# Reading a minibinder interface on a copper-binding helix bundle

The surface covered by the binder lay along the helices of a four-helix bundle copper-binding protein from the Bacteroidota/Chlorobiota group. It was a largely nonpolar patch with charged and polar side chains around its edge.

The target sequence was: MKPLNNEIQQCIDECNACITAARICLDQHMGEPDMKKCHQLCLDCIALCTACVQMLASQSDYVNRVCAICADLCKACAEECSKFDSEVCKQCAEKCKACAESCAKMAA

The 72-residue minibinder started as: GIEEELIKEYVRLVIKFATALANGASDEELEKLLEAMQKLKDSIEANVDDVPEPYRGTLKRMASILELIVSN

Modelled complex:
């Protein structure tokens, strides 16, 4: 049994880190009225990155196209999360930015 | 406005498409999603010049991603 390509595995790891950070940010800031856009983007990122991980692991013929979507959405999430001065939002912004960069390379 | 509705539909459709792919959706289901994505791309392009920034730039980028998905 052969392991996945290192670049694919790294993209999977960044997507999983983004999912985790986005979920923590969402749950710890639930109900804050000025964070509705941030929360929606976190939810969208979680859903999309989950699908992206499955497609990266299976090396789907559509992986490059889905990674283009993932890169775009994660970049938007990172930008929104960076507006907030909390540790979990900073971590979410950092992980989503790393995920977006990895996915952009996979989409190229 | 129309720009916000287009953005919401974009996010809904691209997540639905990615999830369907990940779950091994049938060719019939994927074809319907690609048709919906093409219709959305057409709607974005029909409206994009009439919406203010920053929405215009966002919608142009979304239309480019939809083109990438539906043209292959």
């Amino acid at each position: 049994m052969k392991p996945l390509n290192n670049e694919i595995q790294q993209c999977i790891d960044e997507c999983n880190a983004c999912i985790t950070a986005a979920r923590i940010c969402l749950d710890q800031h639930m109900g804050e009225p000025d964070m509705k856009k941030c929360h929606q983007l976190c939810l969208d990122c979680i859903a999309l990155c989950t699908a992206c991980v499955q497609m990266l692991a299976s090396q789907s013929d559509y992986v490059n196209r889905v990674c283009a979507i993932c890169a775009d959405l994660c970049k938007a999430c990172a930008e929104e999360c960076s507006k907030f001065d909390s540790e979990v939002c900073k971590q979410c912004a950092e992980k989503c930015k790393a995920c977006a960069e990895s996915c952009a390379k996979m989409a190229a | 406005g129309i720009e916000e509705e287009l953005i919401k539909e974009y996010v809904r459709l691209v997540i639905k498409f990615a999830t369907a792919l990940a779950n091994g959706a049938s060719d019939e289901e994927l074809e319907k999603l690609l048709e919906a994505m093409q219709k959305l791309k057409d709607s974005i392009e029909a409206n994009v010049d009439d919406v203010p920034e920053p929405y215009r730039g966002t919608l142009k980028r979304m239309a480019s991603i939809l083109e990438l998905i539906v043209s292959n």

Every structure and outcome here was computed, with no lab measurement behind it. A script chose the swaps and applied them to the incumbent, the best design up to that point. Swaps always refer to binder positions.

## 1. L21N/N23H

Binder L21, on helix 1, rested against target M55 and Y62, while nearby N23 had no lasting contact. With both swapped, the design scored below the starting incumbent and could not be placed reliably on the target. Losing a greasy side chain between methionine and an aromatic ring was a plausible cause, though the two swaps were not separated.

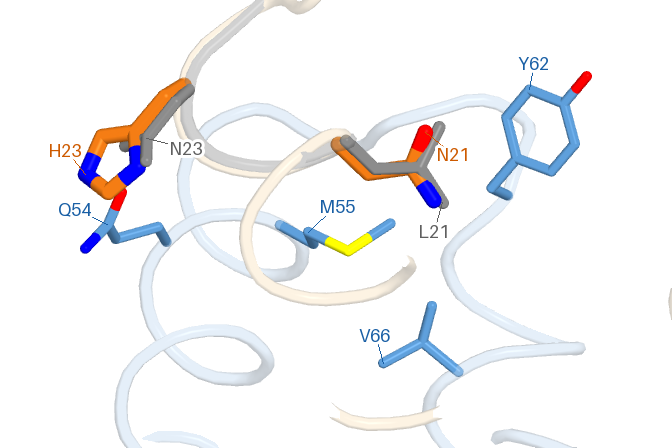
L21N/N23H near target Q54, M55, Y62 and V66, with old side chains gray, new ones orange and target residues blue. In every panel, a dashed line is a polar contact in that particular model; the description keeps to bonds found in a majority of the models.

## 2. A18L

Binder A18, also on helix 1, touched target V66. Predicted affinity was lower with leucine, and the binding arrangement became uncertain. Both residues are nonpolar, so size was the likelier problem: where helices approach closely, there may be room for little more than a methyl group.

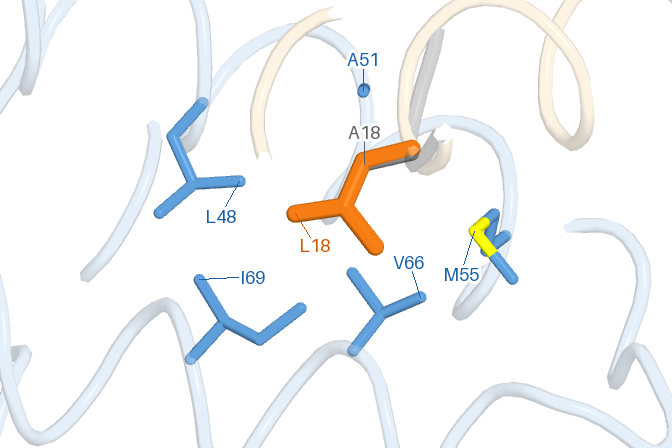
A18L beside target L48, A51, M55, V66 and I69.

## 3. V11A

On helix 1, binder V11 lay against target D44. Trimming it to alanine was predicted to destabilize the complex, and no dependable placement emerged. Even beside an acidic residue, valine's two methyl groups probably supplied useful packing.

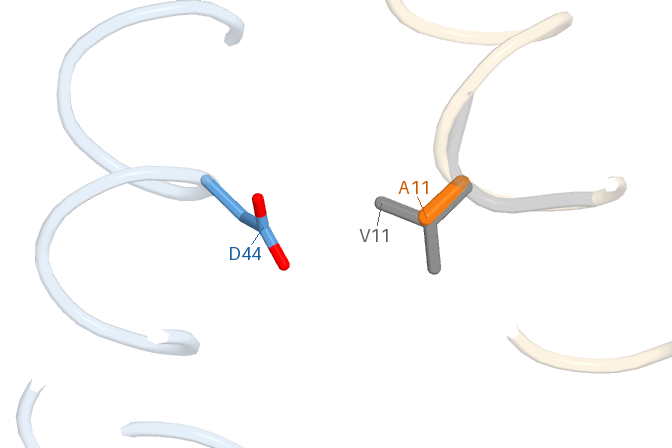
V11A beside target D44.

## 4. V14L

Binder V14, one helical turn along, met target I69. The leucine design scored below the incumbent, with its position on the target in doubt. Leucine reaches farther and branches later than valine, so it may have crowded a snug nonpolar contact.

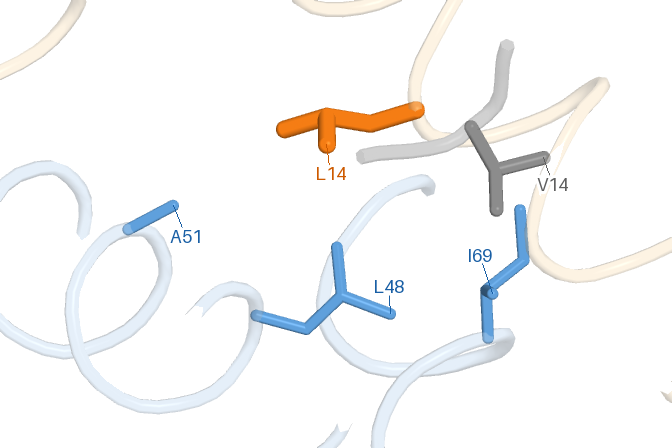
V14L among target L48, A51 and I69.

## 5. I15Y/R61G

Binder I15 on helix 1 contacted target D44, and R61 on helix 3 lay against target D72 and formed a salt bridge with it. Predicted affinity was far lower for the double swap, which yielded no trustworthy complex. Tyrosine added bulk, while glycine removed a charge and tends to loosen helices. Either or both could have been responsible.

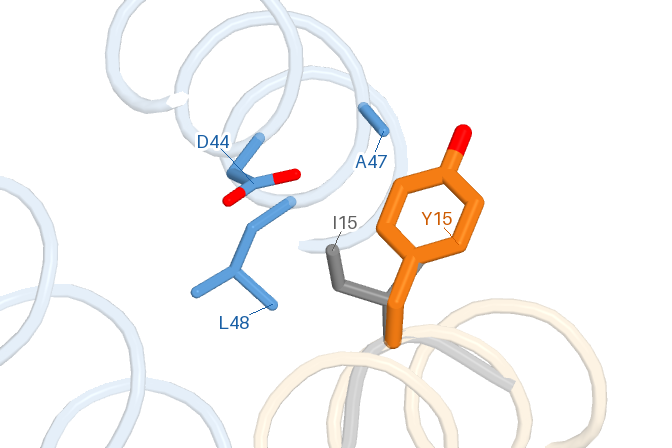
I15Y with target D44, A47 and L48.

## 6. L21E

This time binder L21, the neighbor of target M55 and Y62, changed alone. Glutamate was predicted to destabilize the complex and left the docking unresolved. Burying a carboxylate costs it its water, and together with design 1 this suggested that the position needed a nonpolar side chain.

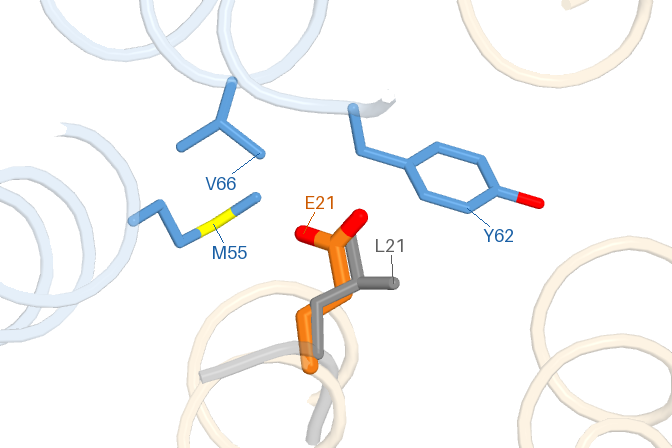
L21E next to target M55, Y62 and V66.

## 7. R61E

Binder R61, the salt-bridge partner of target D72, had its charge reversed. The design scored below the incumbent and had no well-defined binding mode. Glutamate could not replace that bridge and would probably have repelled the aspartate.

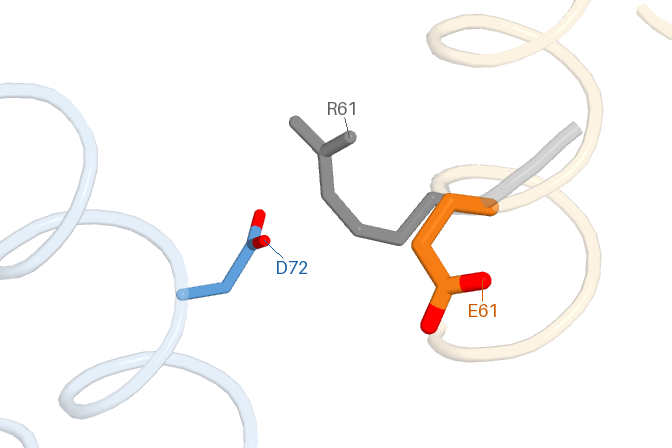
R61E opposite target D72.

## 8. A22N

Near the end of helix 1, binder A22 sat against target A51 and Q54. With asparagine, predicted affinity was lower and the placement unreliable. A larger, polar group may have fitted poorly so close to the target helix.

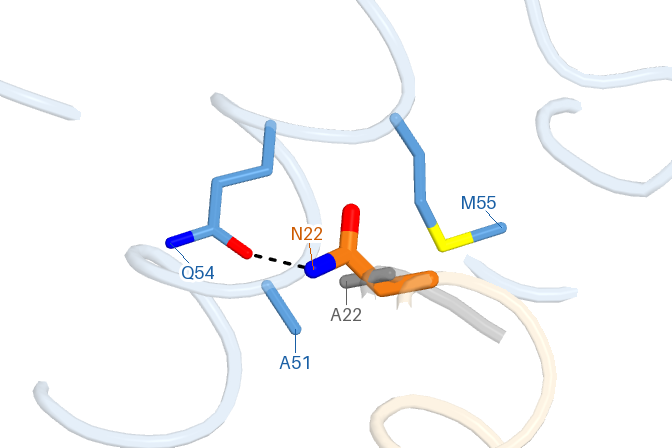
A22N facing target A51, Q54 and M55.

## 9. Y10H

Binder Y10, on helix 1, only grazed target I69 and D72. Histidine scored far below the incumbent, and no convincing complex formed. Such light contacts did not explain so large an effect, although tyrosine may have supported the binder's own fold.

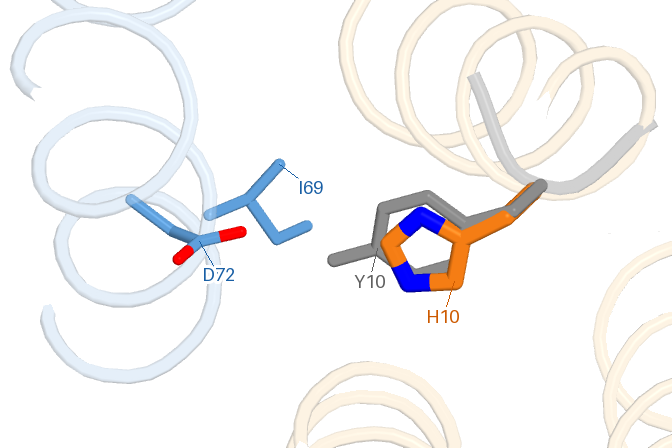
Y10H near target I69 and D72.

## 10. I65H

Binder I65, on helix 3, leaned on target D72. Histidine there was predicted to destabilize the complex, leaving its geometry uncertain. It could in principle have hydrogen-bonded to the aspartate, but isoleucine's nonpolar shape apparently suited the site better.

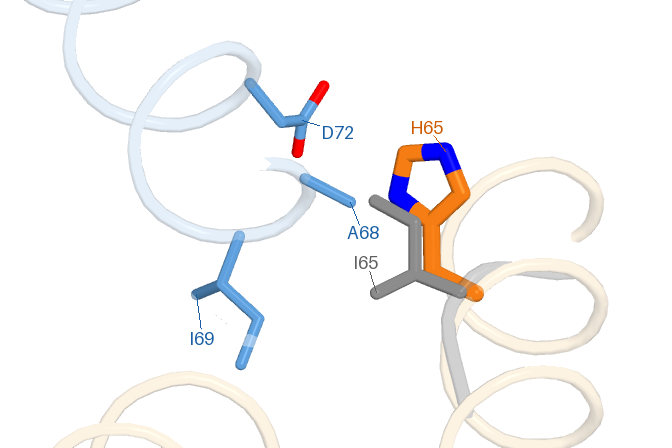
I65H beside target A68, I69 and D72.

## 11. R61K

Lysine kept the positive charge with which binder R61 engaged target D72. Predicted affinity was lower, and the binder had no secure placement. Charge alone thus seemed insufficient. Arginine's longer reach and flat guanidinium group, which can donate paired hydrogen bonds to a carboxylate, probably mattered too.

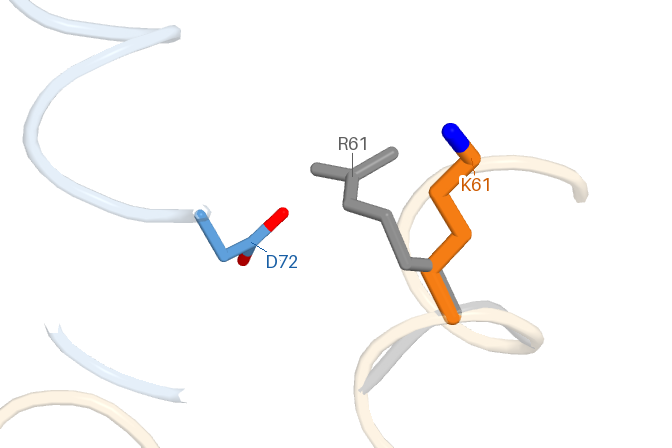
R61K opposite target D72.

## 12. R61V

Binder R61, still bridged to target D72, became a short, branched valine. This design scored far below the incumbent, without a credible bound arrangement. Valine offered neither charge nor reach, and it is a poorer helix former. Every replacement at this position had pointed toward a need for arginine itself, and the starting design remained the incumbent.

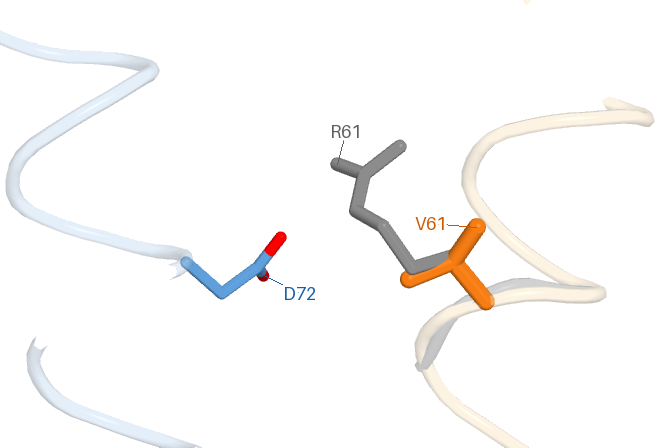
R61V opposite target D72.

## 13. D27E/I69V

Binder D27, on helix 2, had no regular target partner. Binder I69, on helix 3, touched target R65 and I69 and made a backbone hydrogen bond to that arginine. The pair scored above the incumbent and was carried forward.

Binder V69 kept all those interactions, E27 stayed out of contact, and binder N72 stopped packing against target R65. The contacts gave no clear reason for the gain, and this design alone could not assign it to either swap.

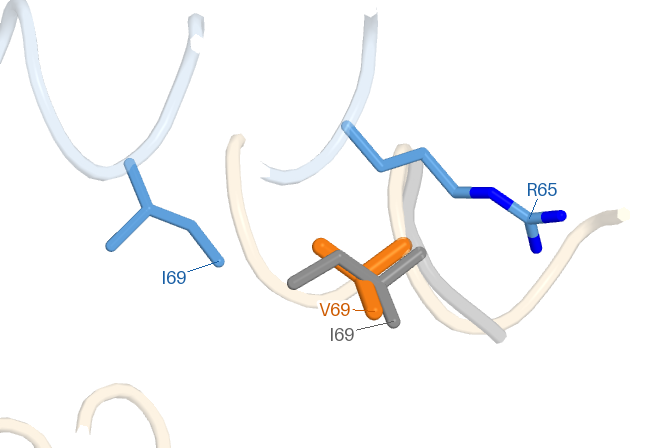
I69V against target R65 and I69.

## 14. L68F

Binder L68, on helix 3, merely brushed target R65 and A68. Phenylalanine was predicted to stabilize the complex, and this design became the incumbent.

The ring settled against target N64, R65 and A68, while binder L30 gained contact with target Y62. A broad, flat side chain probably covered surface that leucine had left underused, including the nonpolar stem of the arginine.

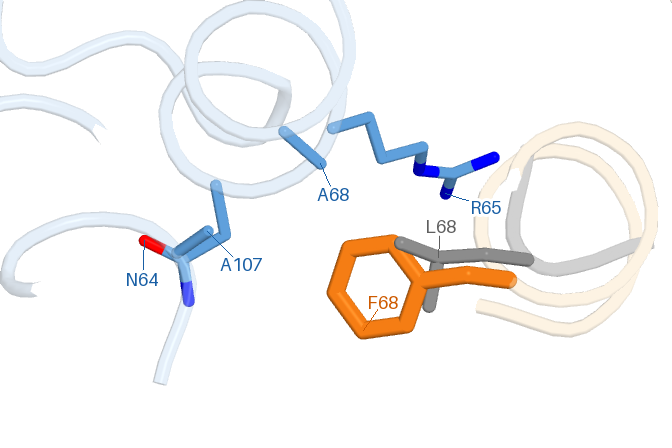
L68F with target N64, R65, A68 and A107.

## 15. V69I

Binder V69, which touched target R65 and I69 and hydrogen-bonded through its backbone to the former, reverted to isoleucine. Predicted affinity was lower, so valine stayed.

The position's own contacts were unchanged, but binder I65 lost its contact with target I69. The extra carbon may have propped helix 3 slightly away. This single swap also supported a role for valine in design 13.

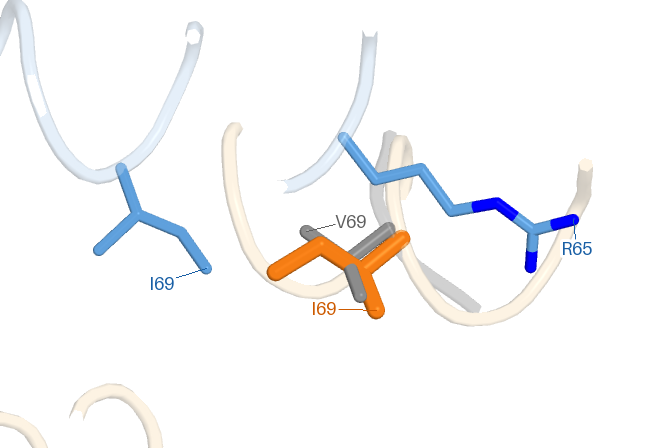
V69I against target R65 and I69.

## 16. L30I

Binder L30, on helix 2, rested on target Y62. Its isomer isoleucine scored above the incumbent and was retained.

Binder I30 still met the tyrosine, while binder F68 lost contact with target N64. Different branching may have fitted the ring or the binder's core better, but the contacts did not show why.

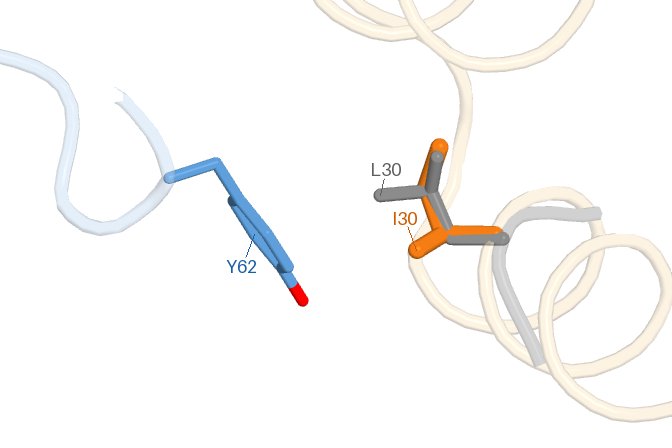
L30I beside target Y62.

## 17. F17V/A22L

On helix 1, binder F17 contacted target Y62 and I69, and A22 adjoined target A51 and Q54. Shrinking the first and enlarging the second was predicted to destabilize the complex greatly, and the pair was dropped. No reliable docking remained. A cavity at 17 and crowding at 22 were both plausible, with neither isolated.

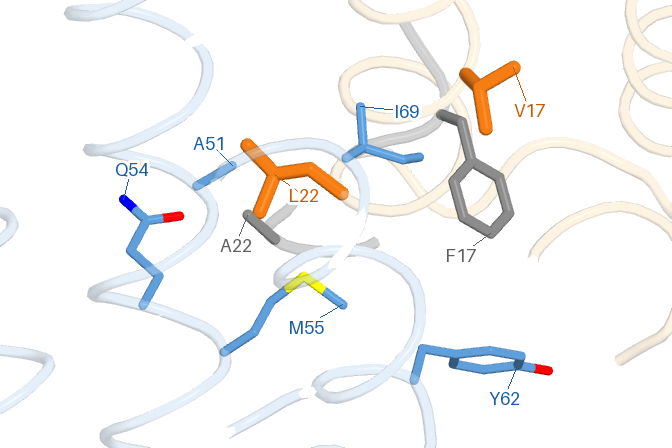
F17V/A22L with target A51, Q54, M55, Y62 and I69.

## 18. A22E/V69P

Binder A22 abutted target A51 and Q54, while V69 touched target R65 and I69 and had its backbone hydrogen bond to R65. Predicted affinity was far lower after both swaps, the placement was doubtful, and the incumbent stood.

Glutamate brought bulk and charge to a seemingly tight spot. Proline, lacking a backbone amide hydrogen, could have distorted the end of helix 3. Their shares of the loss were unknown.

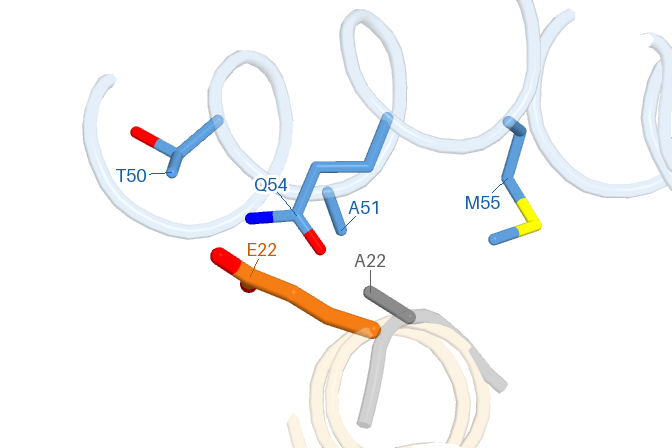
A22E facing target T50, A51, Q54 and M55.

## 19. M62R

Binder M62, on helix 3, had no persistent contact with the target. The arginine design scored above the incumbent and replaced it.

Binder R62 lay against target D72 and formed a salt bridge to it alongside R61, and binder F68 regained target N64. A second arginine likely helped by giving an idle position a partner of opposite charge.

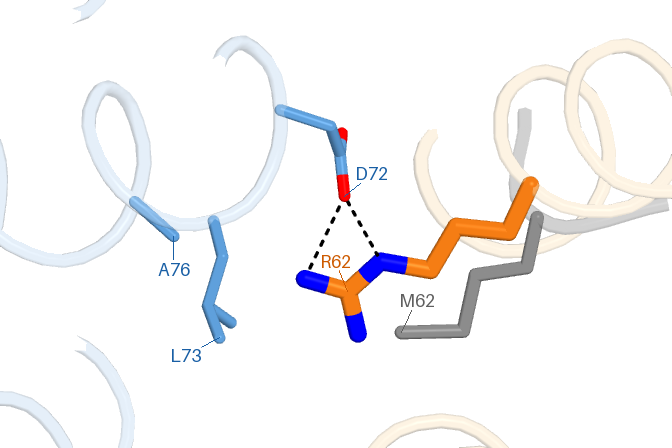
M62R near target D72, L73 and A76.

## What this target wants from a binder

Design 19 was the best overall. It carried D27E/L30I/M62R/L68F/I69V, scored far above the start and had a confidently predicted interface.

Its sequence was: GIEEELIKEYVRLVIKFATALANGASEEEIEKLLEAMQKLKDSIEANVDDVPEPYRGTLKRRASILEFVVSN

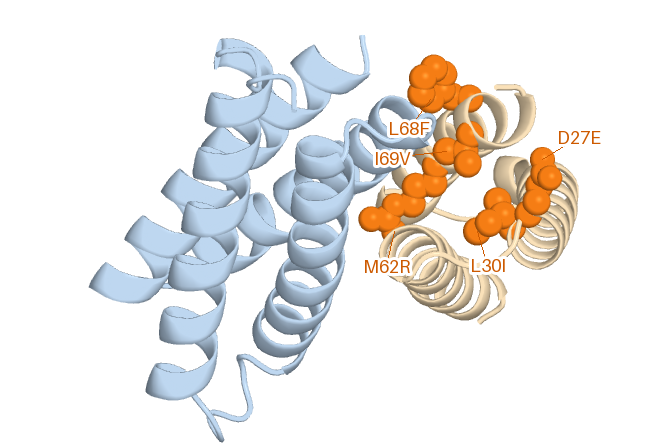
The final complex, with the target pale blue, the binder pale orange and side chains that differ from the start as orange spheres.

On binder helix 1, the predictions favored closely fitted nonpolar residues: V11 and I15 against target D44, V14 against target I69, F17 against target Y62 and I69, and L21 against target M55 and Y62. Small alanines suited binder positions 18 and 22, facing target V66 and target A51 and Q54 respectively. Binder Y10 was worth keeping despite its light contact, and I30 on helix 2 was preferred over leucine beside target Y62.

On helix 3, they favored binder R61 and R62 paired with target D72, with nonpolar binder I65 against target I69 and D72. An aromatic binder F68 covered target N64, R65 and A68. Compact binder V69 touched target R65 and I69, and both it and binder N72 made backbone hydrogen bonds to that arginine.

The predictions argued against extra bulk at binder positions 14, 18, 22 and 69, trimming 11, polar groups at 21 and 65, and replacing arginine 61, even with lysine. The evidence for I15 and F17, and against proline at 69, came only from paired swaps and was less certain.